# Variants of an antibody Fv against a helical face of RecX

A glutamate stood out from one helix of the target, regulatory protein RecX from Pseudomonadaceae, ringed by hydrogen-bonding side chains from the antibody's CDR-H2 loop. All structures and outcomes described here were predicted by a model, and none was measured.

Target sequence: MADIDPDQQRRECEARYWLKRGFTSKEKVAELEKLLTSTRGANGVAYLVEEMRRQWGRRAEWLGGRNG

Starting Fv: VH: QVQLVQSGAEVKKPGSSVKVSCKASGYTFTDYTIHWVRQAPGQGLEWMGIILTFTGNAYYNQRFKGRVTITADESTSTAYMELSSLRSEDTAVYYCARSDIYSDAMGYWGQGTLVTVSS VL: DIVMTQTPLSLSVTPGQPASISCRSSQSLVKKNDYSYLHWYLQKPGQSPQLLIYKISNRFSGVPDRFSGSGSGTDFTLKISRVEAEDVGVYYCMQQDVNSYTFGQGTKLEIK

A model of the two together, with the target as the first chain:
């Protein structure tokens, strides 16, 4: 029960959402920074981008699991 | 065994610039942000800015008013901080620090680089 | 800008005795948004700073359980239940907000 962090789950889901929409390259992620910095600030954007890097490294676990 | 190894001490004249390097190892460089923090002799810590190493975009403490430039070179896993128009009050130890995923804090620090600005 | 005020600025403690360090912010920090947090760092003599407590009360990896953090709103406290010789150094609180990071002035801990 106490092992589930719903805030972390939300952050992971958002990161995967942007990755599925093609925000995987430096250029596209930089566009995302520009879109979000005014509403989330530099620290909020930094945290999202860090989570996107983590989820991209783990993409085999959640992306394209049709044959698995 | 995250490591951040900084360039050596520097002695500079007022009005010049200094560029301090921070070479990262033990992790994937582009997956984490790098902060820069300085400490004048006998004084506390002052945050200078952050770089998102994946995109290369940097964000700065407004107190430096465009005198600081933070960059990163993915190919060498190295971050840089350049401070221009140096003054004697810029004499300090300059630290780089990497973010920590779970804490959202500066979990790993370089050894520091003393920059002395003297006439 | 947010100002972080630490008290005391210096303290001397007999080994084995408790110590308490306070940090007060000029604006409320706690859970205003997902990105506003309070952390504690220790800088031992001649060393780089090290993270002790993150997000008010969580011990960073390798930090002994004699260290604890608490607080809310504008008032935060770091406690050491039994001070050891290795605990000497300067303790800093730091606020993290959406666009800024601000350290307190530091509290120097010495052994009596």
């Amino acid at each position: 029960m106490a092992d589930i962090d719903p805030d972390q789950q939300r952050r992971e889901c958002e990161a995967r959402y942007w990755l599925k929409r093609g925000f995987t390259s430096k250029e596209k992620v930089a566009e995302l920074e520009k879109l979000l910095t005014s509403t989330r600030g530099a620290n909020g954007v930094a945290y999202l981008v860090e989570e996107m890097r983590r989820q991209w490294g783990r993409r085999a676990e959640w992306l394209g699991g049709r044959n698995g | 065994q995250v490591q951040l190894v900084q360039s050596g001490a520097e002695v500079k004249k007022p009005g010049s610039s200094v560029k301090v390097s921070c070479k990262a190892s033990g992790y994937t460089f582009t997956d984490y942000t790098i902060h820069w923090v300085r400490q004048a002799p006998g004084q506390g810590l002052e945050w200078m800015g952050i770089i998102l190493t994946f995109t290369g975009n940097a964000y700065y403490n407004q107190r430096f008013k465009g005198r600081v430039t933070i960059t990163a070179d993915e190919s060498t896993s190295t971050a840089y901080m350049e401070l221009s128009s140096l003054r004697s009050e810029d004499t300090a130890v300059y630290y780089c620090a990497r973010s920590d995923i779970y804490s959202d804090a500066m979990g790993y620090w370089g050894q520091g680089t003393l920059v002395t600005v003297s006439s | 800008d947010i100002v972080m005020t630490q008290t005391p600025l210096s303290l001397s403690v007999t080994p084995g005795q408790p110590a308490s360090i306070s940090c007060r912010s000029s604006q409320s920090l706690v859970k205003k948004n997902d990105y506003s947090y309070l952390h504690w760092y220790l800088q031992k003599p001649g060393q780089s700073p090290q993270l002790l407590i993150y997000k008010i009360s969580n011990r960073f990896s390798g930090v002994p359980d004699r260290f604890s953090g608490s607080g809310s709103g504008t008032d935060f406290t770091l406690k050491i239940s039994r001070v050891e010789a290795e605990d000497v150094g300067v303790y800093y609180c730091m606020q993290q907000d959406v666009n800024s990071y601000t350290f307190g002035q530091g509290t120097k801990l010495e052994i009596k």

Numbering is sequential along each chain, with antibody residues marked VH or VL and target residues left unmarked. The glutamate was Glu33. In the starting complex, VH also covered Val29 and the helical face from Ala46 to Arg54, while VL lay against Ala42, Asn43, Gly44 and Tyr47. Each step edited the incumbent, the best design up to that point.

## 1. VH T55D and N57R

With VH T55D and N57R, predicted affinity was far lower. VH Thr55 and VH Asn57, in CDR-H2, had both hydrogen-bonded to Glu33, and the variant could not be placed reliably. An aspartate beside that glutamate probably brought repulsion, although the arginine may have shared the blame.

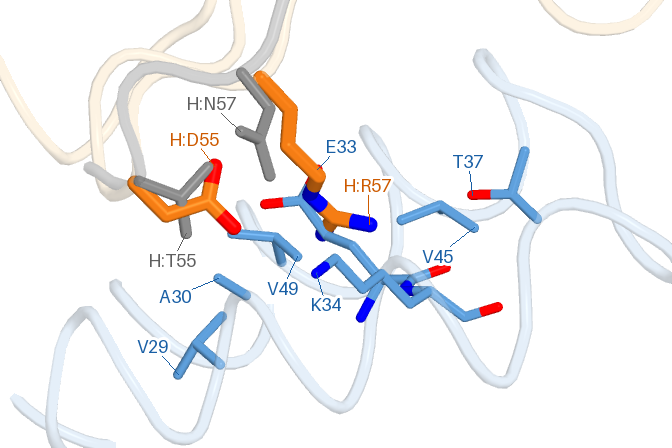
VH T55D and N57R laid onto the earlier pose, with old side chains gray, new ones orange and target residues, including Val29, Ala30 and Glu33, blue. Each close-up shows one of several predicted models, with close polar atoms joined by dashes; only those that persist from model to model count as bonds in the text.

## 2. VH T33R and L52R

The modelled interface deteriorated sharply with VH T33R and L52R. VH Thr33 in CDR-H1 had hydrogen-bonded to Glu50, and VH Leu52 in CDR-H2 had rested against Glu33, Ala46 and Val49. No dependable binding mode remained. Despite the nearby glutamates, these close-fitting positions may have lacked room for arginine.

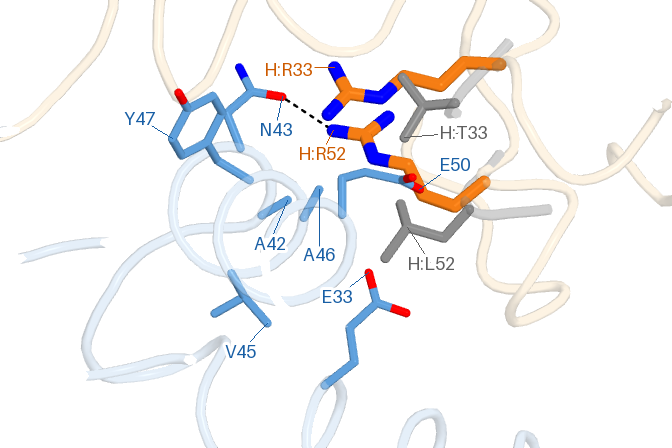
VH T33R and L52R with target Glu33, Ala46 and Glu50.

## 3. VH L52I and VL Y101F

VH L52I and VL Y101F made the modelled interaction stronger, and both were carried forward. The isoleucine kept the leucine's contacts and also reached Val45. In CDR-L3, VL Phe101 still lay against Asn43, without the tyrosine's hydrogen bond. A better fit of the branched side chain was plausible, but neither edit was tested alone.

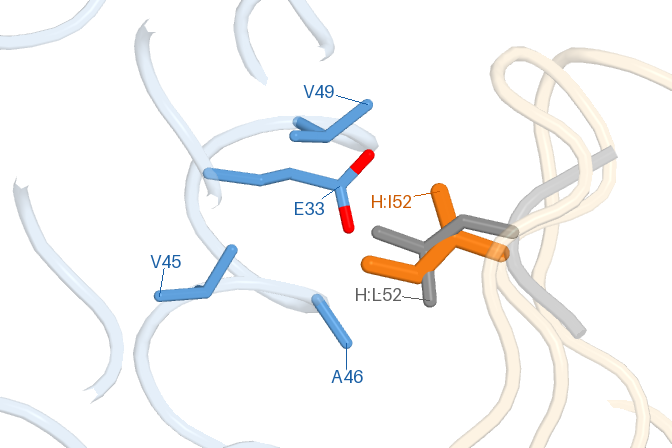
VH L52I among target Glu33, Val45, Ala46 and Val49.

## 4. VH F54Q and I101Y

A variant carrying VH F54Q and I101Y was much less likely to bind, by the model. VH Phe54 in CDR-H2 had nestled among Ser25, Lys26, Val29 and Arg53, while VH Ile101 in CDR-H3 had touched Arg54. The new complex was too uncertain to interpret. Glutamine may have replaced the aromatic ring poorly, or tyrosine may have been too bulky.

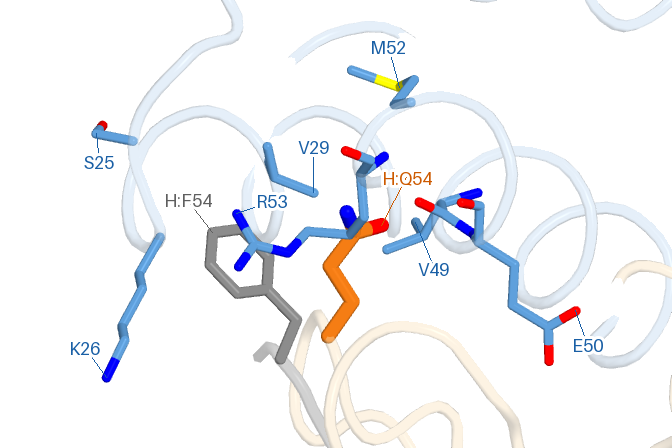
VH F54Q laid onto the earlier pose near target Lys26, Val29 and Arg53.

## 5. VH N57K

On its own, VH N57K lowered predicted affinity. The asparagine had hydrogen-bonded to Glu33, whereas the lysine only grazed it, and VH Tyr59 lost its bond to the same glutamate. New VL contacts with Asp5 and Arg11 did not compensate. Glu33 seemed to need a well-placed donor more than an opposite charge.

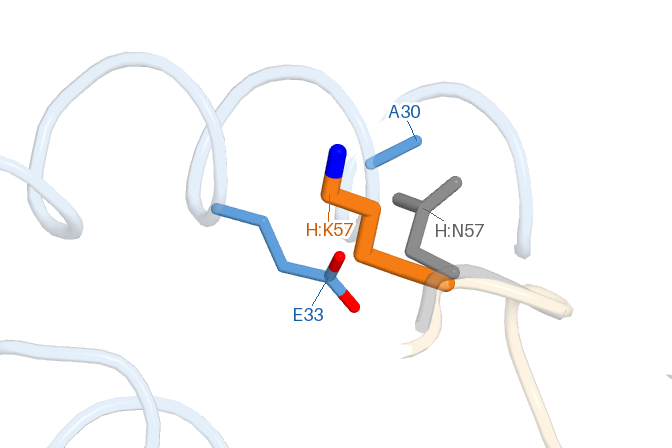
VH N57K beside target Ala30 and Glu33.

## 6. VH Y59L

The modelled interaction became far weaker after VH Y59L. This CDR-H2 tyrosine had hydrogen-bonded to Glu33 and leaned on Ala42, and with leucine the model found no convincing arrangement. Shorter and lacking a hydroxyl, leucine presumably could not serve both partners.

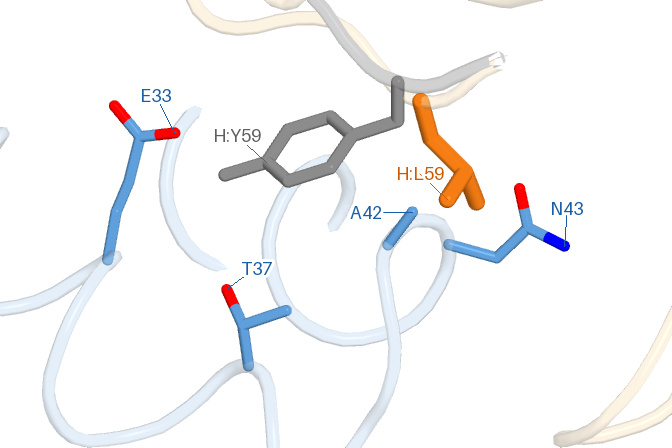
VH Y59L laid onto the earlier pose near target Glu33, Thr37 and Ala42.

## 7. VH I52R

VH I52R gave much lower predicted affinity. Isoleucine had fitted between Glu33, Val45, Ala46 and Val49, but the arginine variant had no reliable placement. Together with step 2, this suggested that the largely nonpolar patch could not accommodate a long, charged side chain.

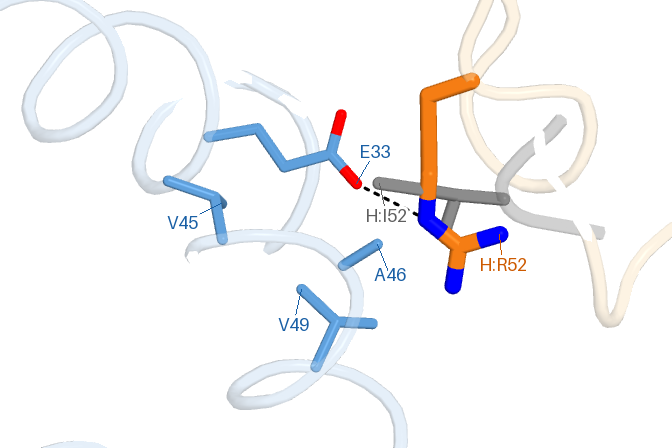
VH I52R with target Glu33, Val45, Ala46 and Val49.

## 8. VH T55H

After VH T55H, the Fv was far less likely to bind, by the model. Threonine had sat against Val29 and Ala30 while hydrogen-bonding to Glu33, and histidine left the complex unresolved. As step 1 had hinted, this spot probably suited a compact residue offering both a methyl group and a hydroxyl.

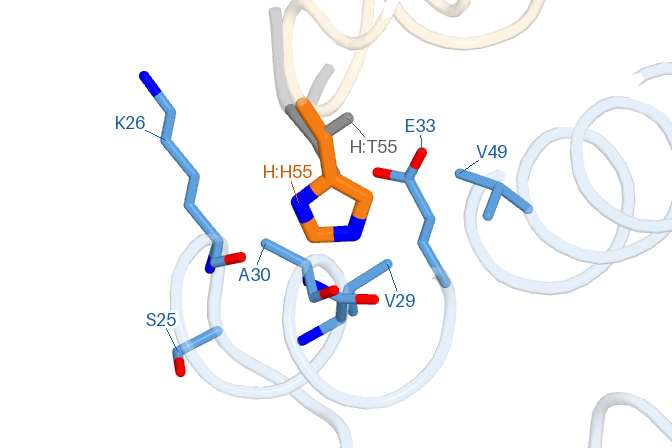
VH T55H laid onto the earlier pose near target Val29, Ala30 and Glu33.

## 9. VH T30L and Y59L

Combining VH T30L with Y59L caused a large deterioration of the modelled interface. In CDR-H1, VH Leu30 lost the threonine's hydrogen bond to Arg53 and scarcely reached the target. VH Leu59 still met Ala42 but made no bond to Glu33, which also lost contact with VH Ile52. Step 6 suggested that removing the tyrosine could account for much of the decline.

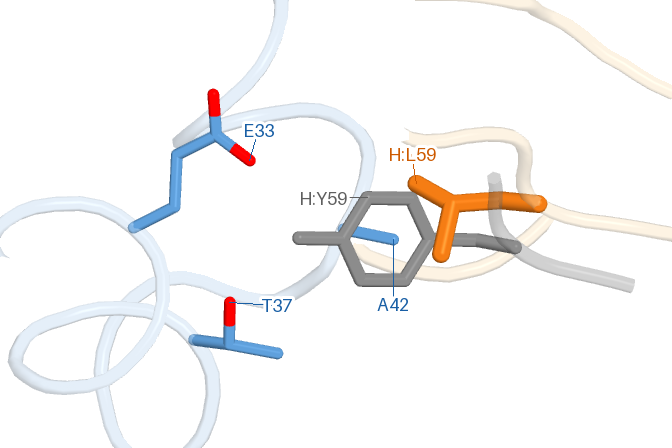
VH Y59L with target Glu33, Thr37 and Ala42.

## 10. VH D31S and I101L

VH D31S and I101L weakened the modelled interaction. In CDR-H1, serine exchanged the aspartate's salt bridge with Arg53 for a hydrogen bond to Glu50, while VH Leu101 met Ala46, Tyr47 and Glu50 instead of Arg54. The Fv shifted, taking VH Thr33 from Glu50 to Asn43. The new contacts apparently counted for less than the old, and either edit could have been responsible.

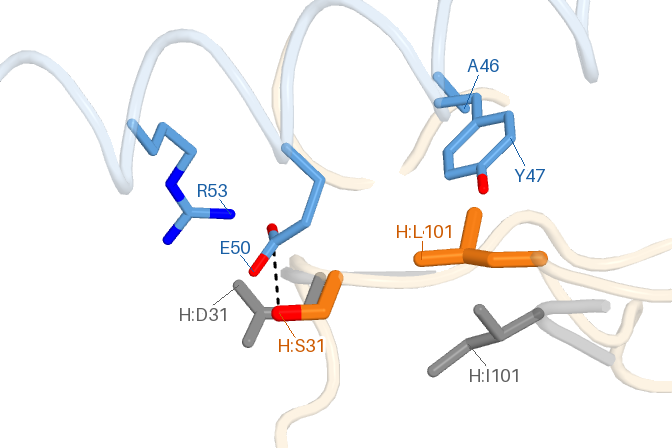
VH D31S and I101L near target Tyr47, Glu50 and Arg53, with the old binder laid onto the new pose.

## 11. VH I52L and VL Y35F

Predicted affinity fell steeply with VH I52L and VL Y35F. VH Ile52 had covered the patch around Val45, and VL Tyr35 in CDR-L1 had lain against Gly44 and Tyr47. The variant gave no trustworthy complex. The contacts did not explain so large an effect, especially as the starting design had accommodated VH Leu52.

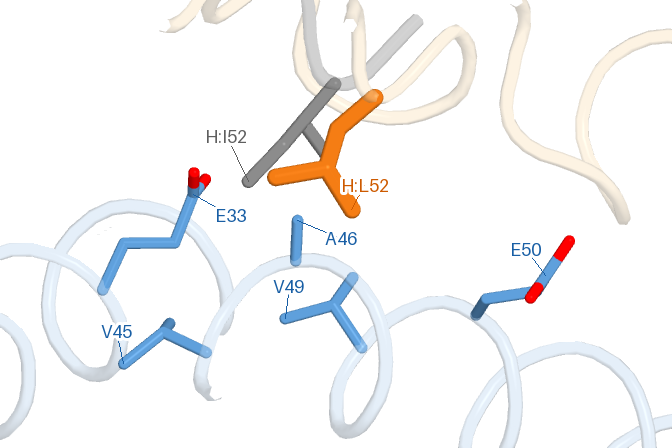
VH I52L with target Glu33, Val45, Ala46 and Val49.

## 12. VH D100A

With VH D100A, predicted affinity was far higher, and the variant became the incumbent. This CDR-H3 aspartate had made no stable target contact, and alanine only brushed Glu50. Nearby, VH Tyr102 gained contact with Arg54, and VH Asp104 left Arg11 and Tyr47 for Asn43, which lost its bond to VL Asp97. Removing a negative charge near Glu50 may have relieved repulsion or let the loop settle differently.

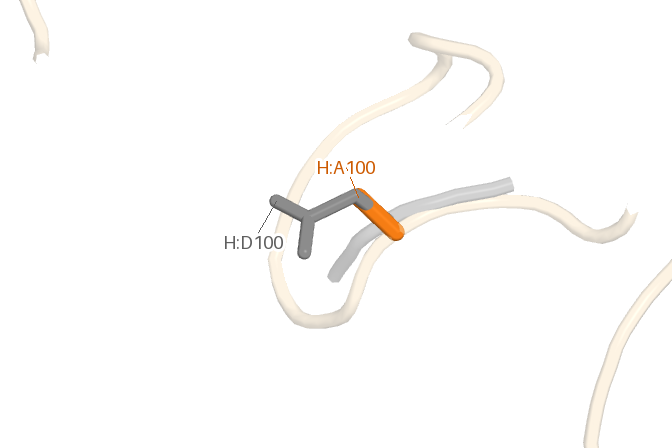
VH D100A, with no target residue close enough to be drawn.

## 13. VH I101T

VH I101T left predicted affinity essentially unchanged and was not kept. Threonine touched Arg54 as isoleucine had, while Asn43 traded hydrogen bonds with VH Asp104 and VL Gln96 for ones with VL Asp97 and VL Ser100. A smaller β-branched residue appeared sufficient here.

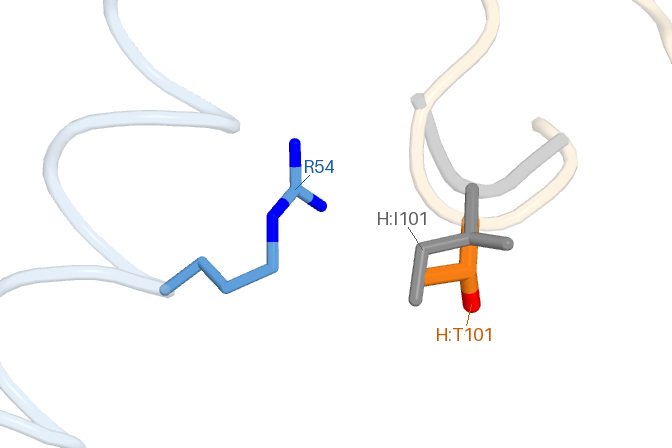
VH I101T beside target Arg54.

## 14. VH D104L

The modelled interface improved with VH D104L, which joined the incumbent. The CDR-H3 aspartate had hydrogen-bonded to Asn43, whereas leucine spread across Asn43, Ala46 and Tyr47. Among other adjustments, VH Phe54 reached Val49, VL Tyr37 bonded to Arg11, and VL Lys31 lost a salt bridge with Asp7. Covering the methyl group and aromatic ring on the target helix probably outweighed the lost polar contacts.

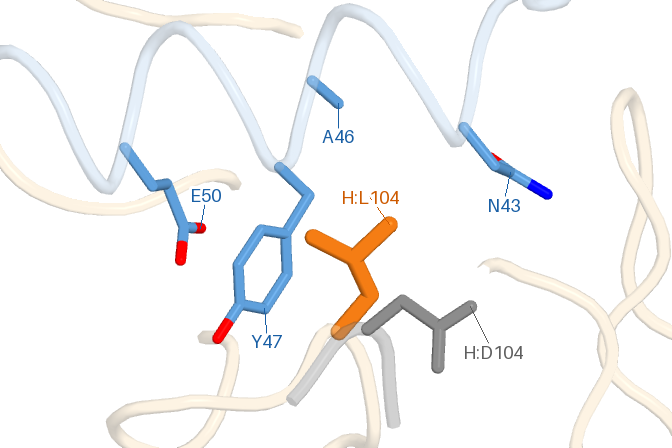
VH D104L with target Asn43, Ala46, Tyr47 and Glu50.

## 15. VH S99G and VL Y35W

VH S99G with VL Y35W was about as likely to bind, by the model, so the incumbent stood. Glycine removed a CDR-H3 hydrogen bond to Glu50, and VH Tyr102 lost its backbone bond to Tyr47. Tryptophan preserved the contacts of VL Tyr35 with Arg11, Gly44 and Tyr47. Either both edits mattered little or their effects cancelled.

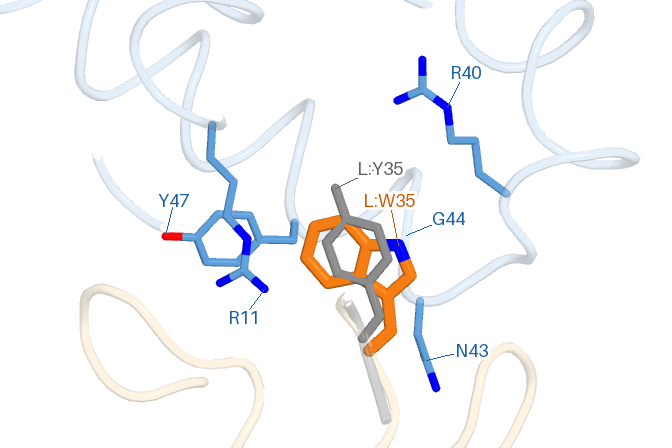
VL Y35W with target Arg11, Gly44 and Tyr47.

## 16. VL D97I and S100N

The modelled interaction held steady under VL D97I and S100N, and neither was retained. Both original CDR-L3 residues had formed backbone hydrogen bonds with Asn43, while their replacements made no lasting contact. A backbone bond between VL Val98 and Ala42 also disappeared, suggesting some slack in this network.

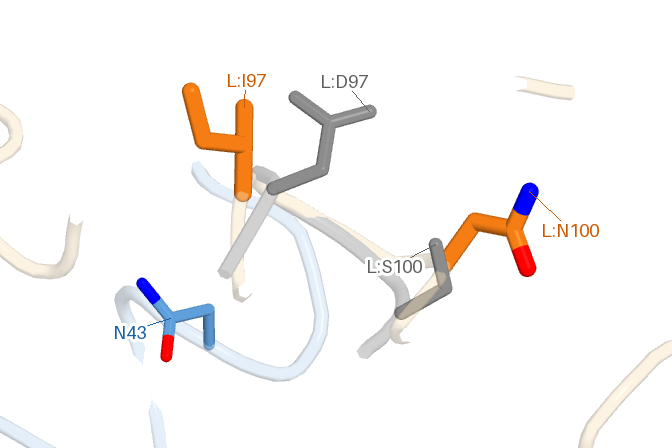
VL D97I and S100N near target Asn43.

## 17. VL Y35E

VL Y35E made no appreciable difference to predicted affinity and was not adopted. Glutamate gave up the ring's contacts with Arg11, Gly44 and Tyr47, while VL Lys55 gained a hydrogen bond to Tyr47. The ring thus seemed dispensable in this background, which left step 11 unexplained.

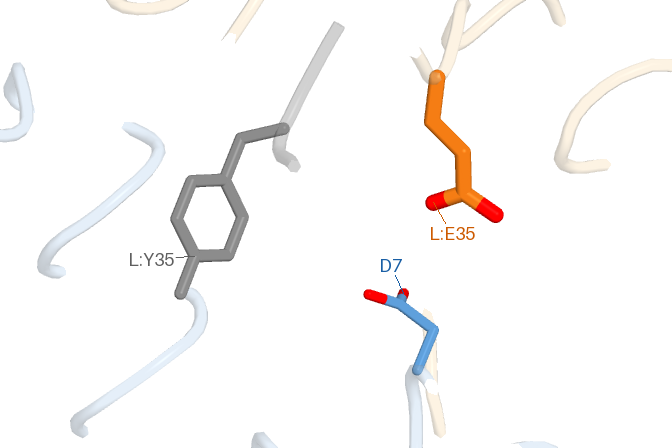
VL Y35E and target Asp7, with the old binder laid onto the new pose.

## 18. VL D34G and Q96D

With VL D34G and Q96D, the modelled interface was on a par with that of the incumbent, which stayed in place. In CDR-L1, glycine kept a backbone bond to Arg11 but shed both a salt bridge with Arg10 and a like-charge approach to Asp7. In CDR-L3, VL Asp96 hydrogen-bonded to Tyr47, where glutamine had only skimmed Asn43. Gains and losses may have balanced.

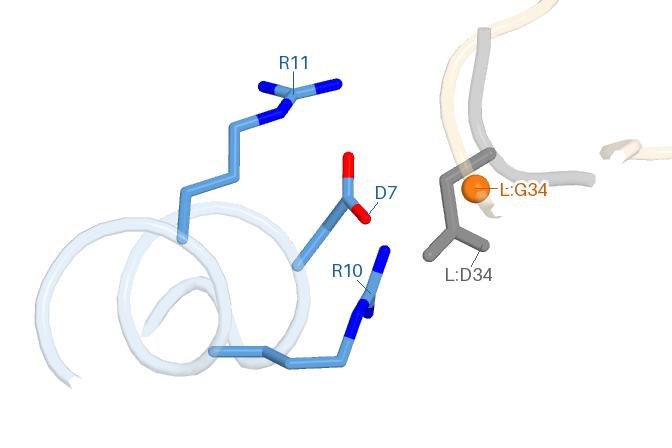
VL D34G with target Asp7, Arg10 and Arg11.

## The best design and the preferences of the site

The best design came from step 14 and carried VH L52I, D100A and D104L with VL Y101F. Its predicted affinity was far higher than that of the starting Fv, and its interface was modelled with confidence.

Final Fv: VH: QVQLVQSGAEVKKPGSSVKVSCKASGYTFTDYTIHWVRQAPGQGLEWMGIIITFTGNAYYNQRFKGRVTITADESTSTAYMELSSLRSEDTAVYYCARSAIYSLAMGYWGQGTLVTVSS VL: DIVMTQTPLSLSVTPGQPASISCRSSQSLVKKNDYSYLHWYLQKPGQSPQLLIYKISNRFSGVPDRFSGSGSGTDFTLKISRVEAEDVGVYYCMQQDVNSFTFGQGTKLEIK

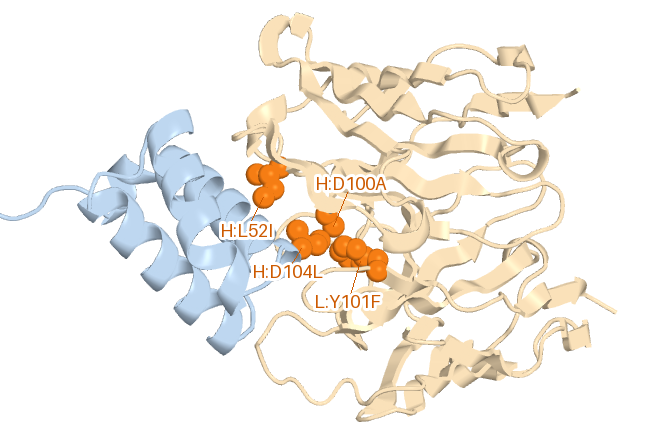
The whole final complex, with RecX pale blue, the Fv pale orange and side chains that differ from the start as orange spheres.

The predictions favored a binder anchored through CDR-H2, with the neutral donors VH Thr55, VH Asn57 and VH Tyr59 surrounding Glu33. Beside them, the best design placed aliphatic VH Ile52 on Val45, Ala46 and Val49, and aromatic VH Phe54 between Val29 and Arg53. It also paired VH Asp31 with Arg53 and VH Thr33 with Glu50, although the evidence for these two residues and the phenylalanine came only from combined edits.

In CDR-H3, the model preferred nonpolar residues to aspartate, with a small alanine at VH position 100 and a leucine against Ala46 and Tyr47 at VH position 104. The VL contacts were mostly more forgiving. The changes to avoid, by these predictions, were arginine on the nonpolar patch, a bulkier residue at VH position 55, and loss of the hydrogen bonds around Glu33, even in exchange for a positive charge.